Substitutions in a nanobody designed against a Myxococcaceae acyl carrier protein

Target, acyl carrier protein: MISLLASTEGRTSSAYSAEAAQHVGQRSINSVPHVCDIVKLVVKDHSGADFESITPEARLIEDLGMDYLDHIEFIMDLEDTFFIEIPDEEAEKIITVGDACDYVIESLPD

Starting nanobody (VHH): EVQLQASGGGFVQPGGSLRLSCAASGAILRTTVEGWFRQAPGKEREFVSAIINGGRETHYYADSVKGRFTISRDNSKNTVYLQMNSLRAEDTATYYCAWLVRVGDDPAYLYWGQGTQVTVSS

Co-folded model of the target and the binder:
Amino acid sequence: MISLLASTEGRTSSAYSAEAAQHVGQRSINSVPHVCDIVKLVVKDHSGADFESITPEARLIEDLGMDYLDHIEFIMDLEDTFFIEIPDEEAEKIITVGDACDYVIESLPD
Amino acid sequence: EVQLQASGGGFVQPGGSLRLSCAASGAILRTTVEGWFRQAPGKEREFVSAIINGGRETHYYADSVKGRFTISRDNSKNTVYLQMNSLRAEDTATYYCAWLVRVGDDPAYLYWGQGTQVTVSS
């Protein structure tokens, strides 16, 4: 028996117990921290900072060295990567890595 | 329904190699992130490697695996691979693939495969 196939038999029963688990059980895995892992990769791409310095508290411009154009491009890349919209007034509130993570997490279904 | 099937795990001695595969099936997929995470017993699941293609394609690696692991994609098979060379005991973990997928007009979702076990021991 292939272990992946055996695992799928239990795949869905817990996923239907809550409104947040509307999609099949694979989405009910605790994905939220790992969404921020992806956001941090996009931060690294636009800042050149080491992963170690890309903490939730780090400020994109002041701490990680993005300039204004880098920040705009970062916002656009988040929109493209996650298939979301970040209006200008929301983009202005994205100061830290944590701010970016929070916005993306709130924009995705759980 | 999108499903991800991870395979290729096994037992290997230190210094050995394994190649993991993650095949996607289901509805027509629009995806911008295909990656690998791992979880050792008693530890949190951690990032290993990813391909991100929101506009331009970039390959990423955790510092702990850089130079030893290579991520690649075969678009004709909807499959992502993780070539793991120079394996060490600390690479022992369950490896999970994850894809960020948009289905229709819905927001994207982070889908996970079942884990595949990698055990590195002498």

The site was largely helical. The nanobody's framework lay against target His34, Asp37 and Leu41, and Arg56 in CDR2 formed a salt bridge with target Asp45. CDR1 and CDR3 met at target Thr81, Phe82 and Phe83, where a helix gives way to a loop. Residues are numbered sequentially along each chain, not by an antibody scheme.

All structures and effects were computed predictions, and none was measured in a laboratory. Each mutant was made from, and compared with, the working design, meaning the best nanobody up to that point.

1. Threonine 32 to valine and proline 107 to serine made predicted binding much weaker. In CDR1, Thr32 had hydrogen-bonded to the backbone of target Thr81 and rested against Thr81 and Phe83, while Pro107 in CDR3 had touched target Pro109. The mutant could not be placed reliably. Valine lacks threonine's hydroxyl, a plausible cause, although the substitutions were not separated.

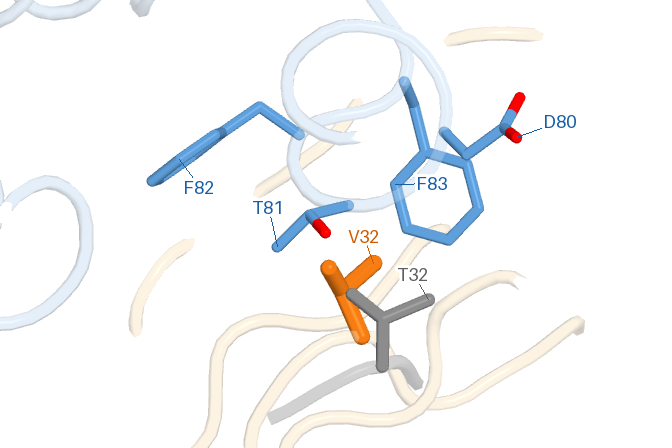
Threonine 32 to valine, overlaid on the earlier pose, with the old side chain gray, the new one orange and target Asp80, Thr81, Phe82 and Phe83 blue. The close-ups each come from a single predicted structure, whose polar contacts are dashed; a bond that most other predictions lack is treated as absent in the text.

2. With glycine 54 to valine and alanine 108 to glycine, predicted affinity rose. Val54 in CDR2 packed against target Asp80 and Thr81, which glycine had only grazed. In CDR3, Gly108 exchanged alanine's contact with target Phe83 for a backbone-to-backbone hydrogen bond with target Phe82, perhaps because the loop could approach more closely. The nanobody shifted, and both substitutions entered the working design.

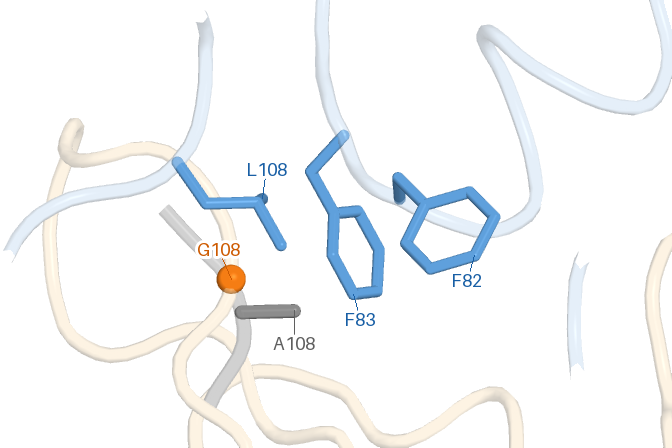
Alanine 108 to glycine, with target Phe82, Phe83 and Leu108.

3. Valine 33 to isoleucine and threonine 58 to glycine were predicted to destabilize the complex greatly. In a shifted pose, Ile33 in CDR1 kept valine's contact with target Ile38 and added Thr81, while position 58 in CDR2 lost a marginal contact with target Asp45. These small changes did not explain so large an effect.

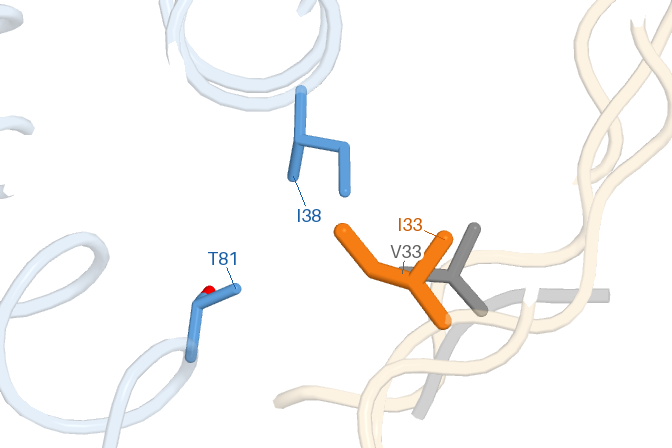
Valine 33 to isoleucine, with target Ile38 and Thr81.

4. Leucine 100 to phenylalanine and arginine 102 to glutamine, both in CDR3, improved the modelled interface. Phe100 retained leucine's contacts with target Phe82 and Phe83 and also reached target Leu108, suggesting that the ring filled this hydrophobic patch better. Gln102 lay against target Phe83 as arginine had. Although nanobody Gly108 lost its hydrogen bond, both substitutions were carried forward.

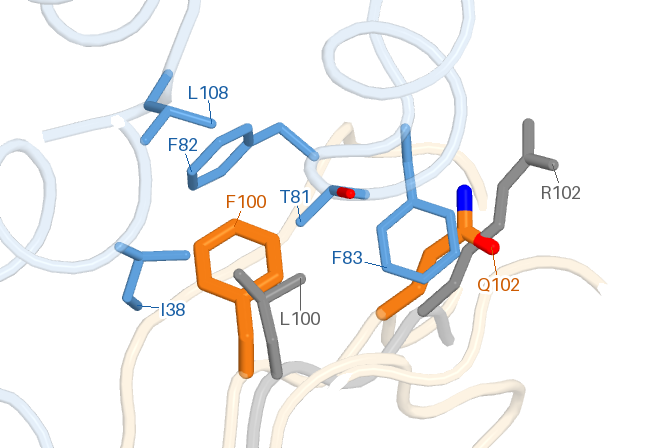
Leucine 100 to phenylalanine and arginine 102 to glutamine, with target Ile38, Thr81, Phe82, Phe83 and Leu108.

5. After threonine 31 to valine and glycine 108 to arginine, predicted affinity fell. Position 31 in CDR1 lost a faint contact with target Phe83. Nanobody Arg108 hydrogen-bonded to that residue's backbone and packed against it and target Pro109, but neighbouring Pro107 in CDR3 left target Ile84. The long side chain may have displaced the loop.

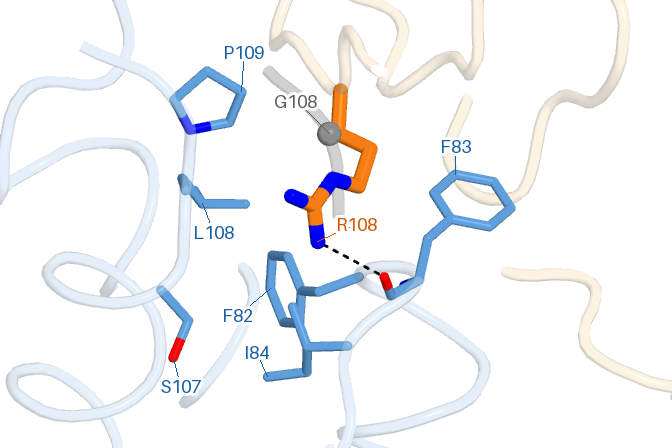
Glycine 108 to arginine, with target Phe82, Phe83, Ile84 and Ser107 through Pro109.

6. Asparagine 53 to threonine and tyrosine 109 to lysine were predicted to stabilize the complex. Neither new residue made a steady target contact, and the tyrosine's contacts from CDR3 to target Arg27 and Pro109 disappeared. As the pose shifted, nanobody Pro107 left target Pro109 and nanobody Gly108 regained its hydrogen bond with target Phe82. The benefit may therefore have been indirect. Both substitutions joined the working design.

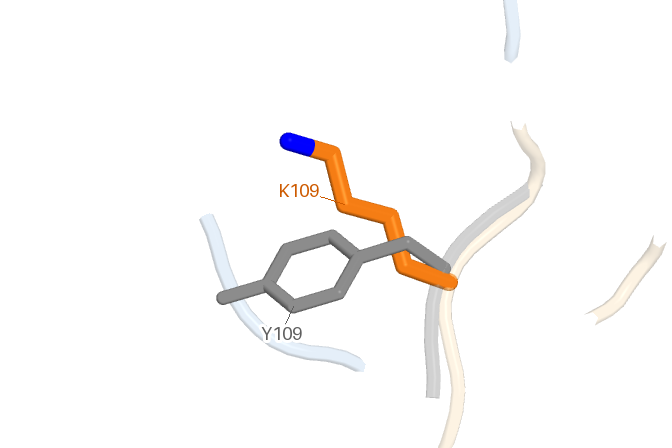
Tyrosine 109 to lysine, with the old nanobody overlaid on the new pose and no target residue near enough to draw.

7. Phenylalanine 100 to leucine and glycine 108 to tryptophan weakened predicted binding. Trp108 reached target Val35, Phe82, Phe83, Val104 and Leu108 and hydrogen-bonded to target Ser107. However, the backbone bond to target Phe82 was lost, Leu100 fell short of target Leu108, and nanobody Leu110 left target His34. The tryptophan's extensive contacts apparently did not compensate for the altered seating of CDR3.

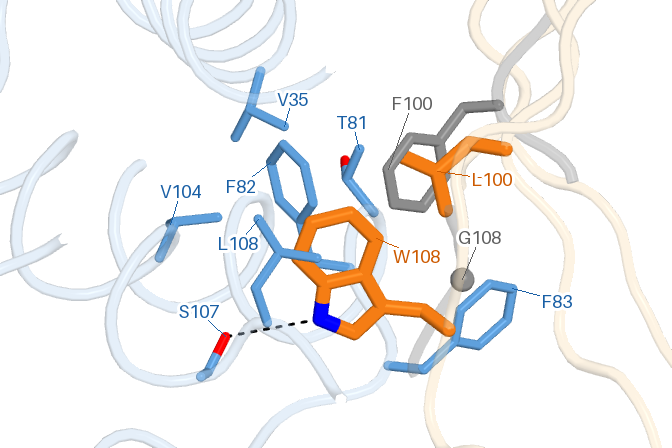
Glycine 108 to tryptophan and phenylalanine 100 to leucine, with target residues including Val35, Phe82, Phe83, Ser107 and Leu108.

8. Arginine 30 to methionine and valine 54 to leucine left predicted affinity about the same. Met30 in CDR1 preserved the contact with target Phe83, which thus seemed not to require a charge. Leu54 touched target Asp77 and Asp80 instead of Asp80 and Thr81, and nanobody Arg56 lost its salt bridge. Neither substitution was retained.

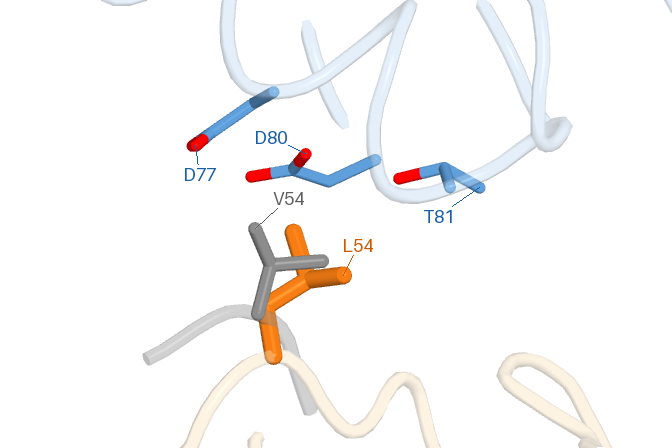
Valine 54 to leucine, with target Asp77, Asp80 and Thr81.

9. With threonine 32 to valine and glutamine 102 to arginine, the modelled interface deteriorated sharply. No dependable pose emerged. Because earlier working designs had accommodated Arg102 against target Phe83, the likelier cause was the loss of the Thr32 hydroxyl that bonded to the backbone of target Thr81.

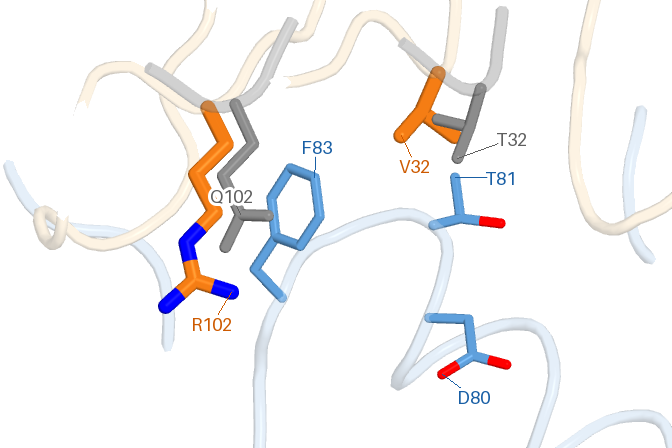
Threonine 32 to valine and glutamine 102 to arginine, with target Asp80, Thr81 and Phe83.

10. Threonine 58 to lysine and valine 101 to isoleucine produced no appreciable change in predicted binding. Lys58 formed a salt bridge with target Asp45, and framework Tyr60 gained a hydrogen bond to it, but nanobody Arg56 lost its own bridge. One positive partner appeared to have replaced another. Position 101 in CDR3 stayed at the fringe of target Phe83, and the working design was unchanged.

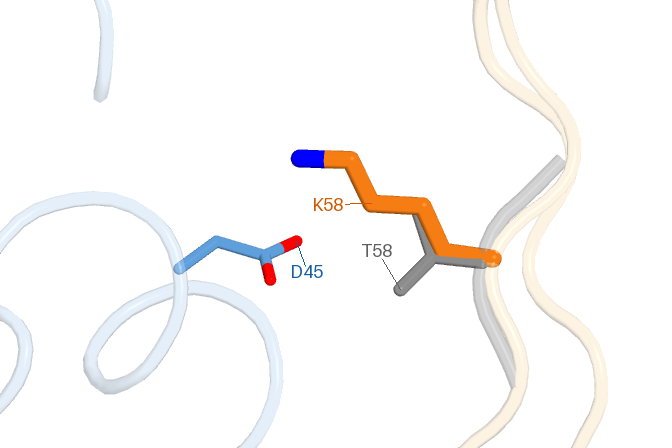
Threonine 58 to lysine beside target Asp45, with the old nanobody overlaid on the new pose.

11. Phenylalanine 100 to methionine and glutamine 102 to phenylalanine lowered predicted affinity. Like leucine, Met100 contacted target Phe82 and Phe83 but missed Leu108, again suggesting that a ring suited this patch. Phe102 simply kept the contact with target Phe83, while nanobody Pro107 and Leu110 parted from target Ile84 and His34, respectively.

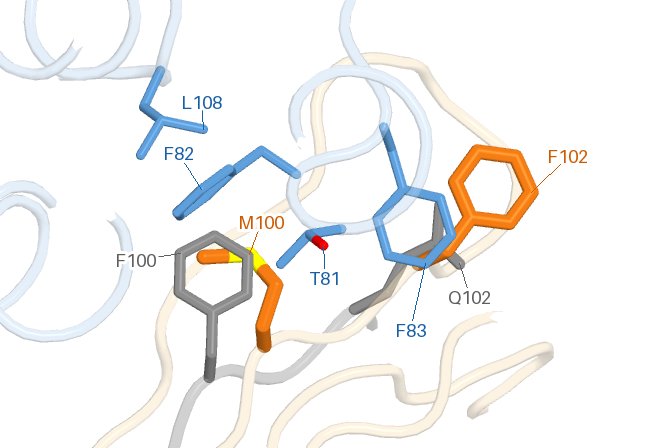
Phenylalanine 100 to methionine and glutamine 102 to phenylalanine, with target Thr81, Phe82, Phe83 and Leu108.

12. For threonine 58 to asparagine and leucine 110 to valine, predicted binding was far weaker. Position 58 remained marginal. Leu110 in CDR3 had nestled against target Ser31, His34 and Ile38, whereas valine only brushed target Val35 and was probably too short to fill the space. The shifted nanobody also lost its salt bridge to target Asp45 and its backbone bond to target Phe82.

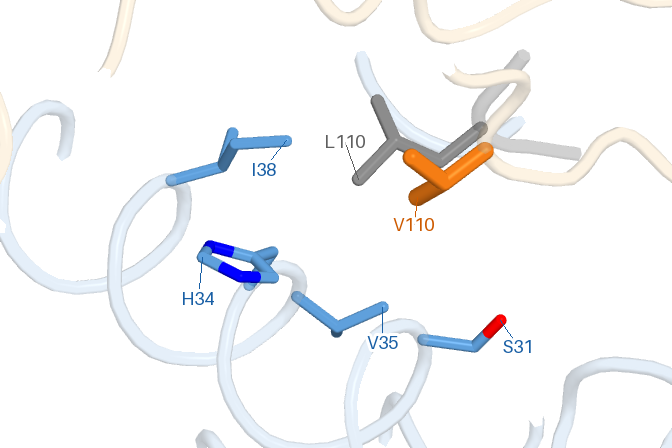
Leucine 110 to valine, with target Ser31, His34, Val35 and Ile38.

13. Valine 54 to isoleucine and glycine 108 to arginine caused a steep fall in predicted affinity. Ile54 kept valine's contacts and added target Asp77. Arg108 bonded to the backbone of target Phe83, replacing glycine's bond to Phe82. Contacts with target Ile84 and His34 were lost from CDR3, as was the hydrogen bond from framework Trp112 to target Ser31, consistent with bulk at position 108 unseating the loop.

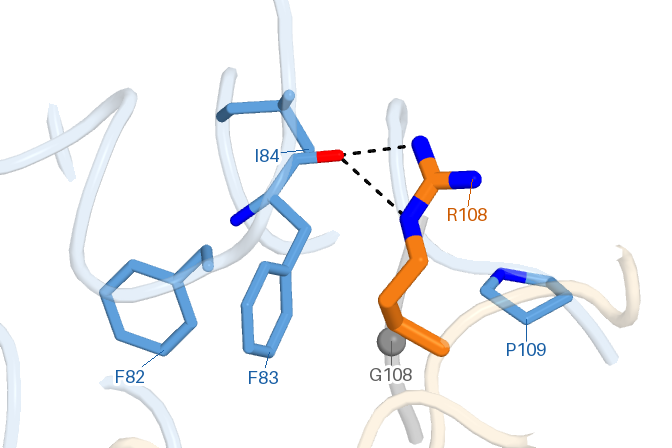
Glycine 108 to arginine near target Phe82, Phe83, Ile84 and Pro109, with the old nanobody overlaid on the new pose.

14. Phenylalanine 100 to asparagine and glycine 108 to isoleucine were predicted to destabilize the complex severely. The mutant had no trustworthy pose from which to read contacts. A small polar residue would be expected to suit target Phe82, Phe83 and Leu108 poorly, and branched isoleucine may have obstructed the backbone's approach to target Phe82.

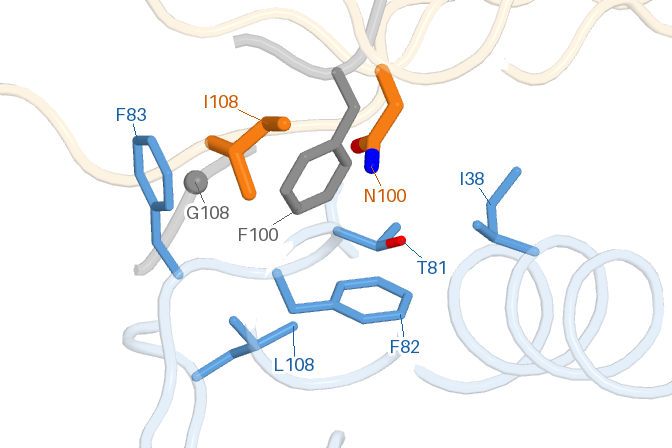
Phenylalanine 100 to asparagine and glycine 108 to isoleucine, with target Ile38, Thr81, Phe82, Phe83 and Leu108.

15. After threonine 32 to proline and glycine 108 to lysine, the modelled interface deteriorated greatly. The nanobody's placement became uncertain. Both original residues had hydrogen-bonded to the target backbone, at Thr81 and Phe82 respectively. Proline removed a hydroxyl and lysine added bulk, so either could have been responsible.

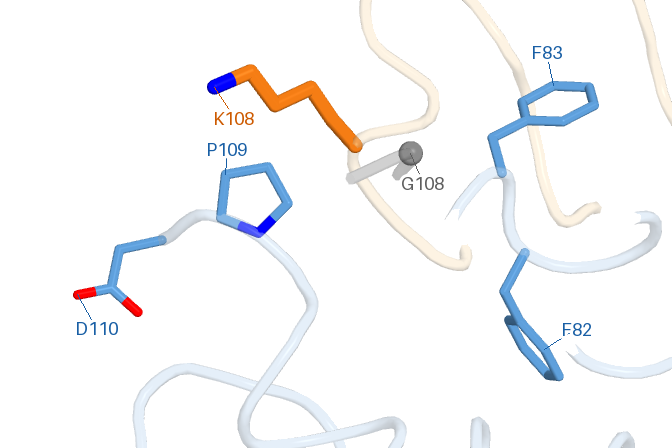
Glycine 108 to lysine, with target Phe82, Phe83, Pro109 and Asp110.

16. Arginine 30 to tryptophan and threonine 32 to alanine gave much weaker predicted binding. Trp30 still touched target Phe83, and Ala32 still touched target Thr81 and Phe83, but the hydrogen bond to Thr81 was absent. This fitted the valine and proline mutants in suggesting a need for the hydroxyl, though tryptophan may also have contributed.

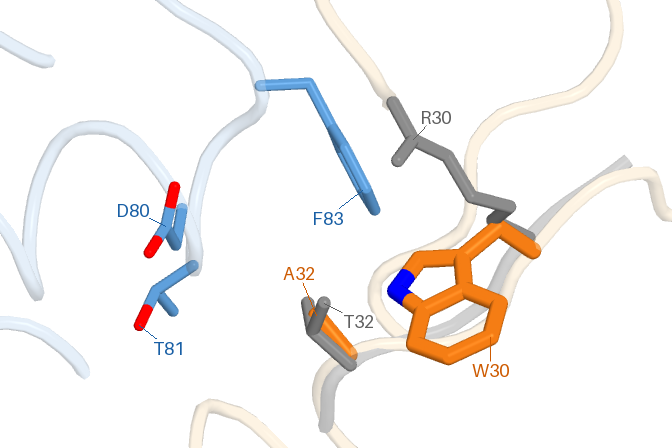
Threonine 32 to alanine and arginine 30 to tryptophan near target Asp80, Thr81 and Phe83, with the old nanobody overlaid on the new pose.

17. With valine 54 to tyrosine and glycine 108 to threonine, predicted affinity fell sharply. Tyr54 lay against target Asp77 rather than Asp80 and Thr81. Thr108 touched target Phe83 but lacked the backbone bond to Phe82, and nanobody Gln102 and Pro107 lost target Phe83 and Ile84. Both replacements may have been too large for the previous fit.

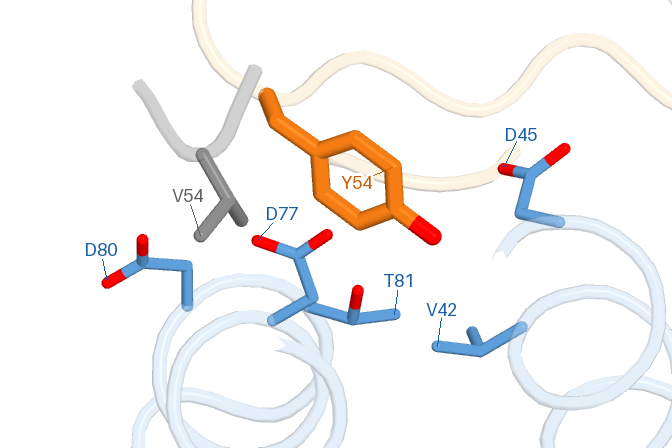
Valine 54 to tyrosine, with target Val42, Asp45, Asp77, Asp80 and Thr81.

18. Valine 54 to tyrosine and proline 107 to arginine were predicted to destabilize the complex. Tyr54 again moved to target Asp77. Arg107 gave up proline's contact with target Ile84, instead touching target Pro109 and hydrogen-bonding to the backbone of target Ser107. These gains apparently did not offset the losses, which included the salt bridge to target Asp45 and the backbone bond to target Phe82.

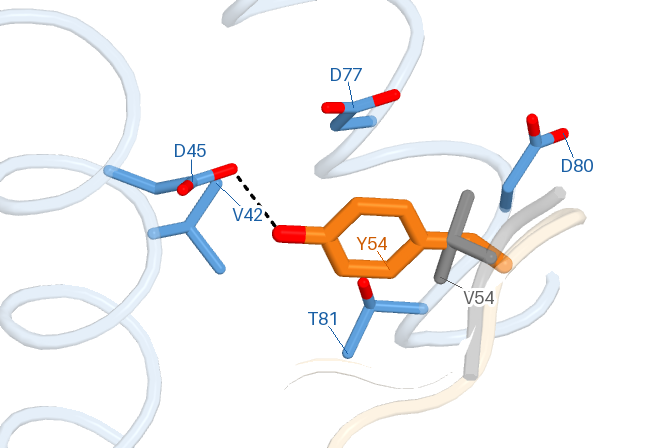
Valine 54 to tyrosine in this mutant, with target Val42, Asp45, Asp77, Asp80 and Thr81.

The best design overall was mutant 6, which carried Thr53, Val54, Phe100, Gln102, Gly108 and Lys109. Its interface was modelled with confidence, and its predicted binding was far stronger than that of the starting nanobody.

Final nanobody: EVQLQASGGGFVQPGGSLRLSCAASGAILRTTVEGWFRQAPGKEREFVSAIITVGRETHYYADSVKGRFTISRDNSKNTVYLQMNSLRAEDTATYYCAWFVQVGDDPGKLYWGQGTQVTVSS

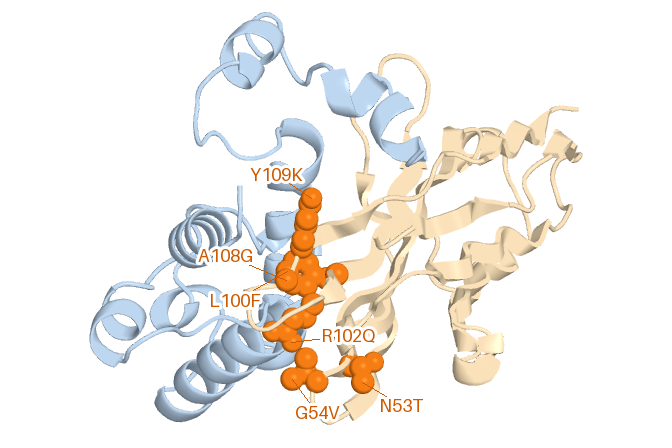
The final complex, with the target pale blue, the nanobody pale orange and side chains that differ from the start as orange spheres.

Because substitutions came in pairs, preferences at single positions remained inferences. The predictions favored a close fit around target Thr81, Phe82 and Phe83: threonine at nanobody position 32 to bond to the target backbone, phenylalanine at 100 to reach target Leu108, glycine at 108 to let CDR3 approach, and a modest aliphatic residue such as valine at 54. Along the helix bearing target His34 and Leu41, they favored leucine at nanobody position 110 beside the framework contacts. Target Asp45 accepted a positive partner from position 56 or 58, although that bridge appeared dispensable. The predictions argued against removing the hydroxyl at 32, placing tyrosine at 54, giving up the ring at 100, adding a side chain at 108 or shortening the one at 110, even when a replacement made new contacts of its own.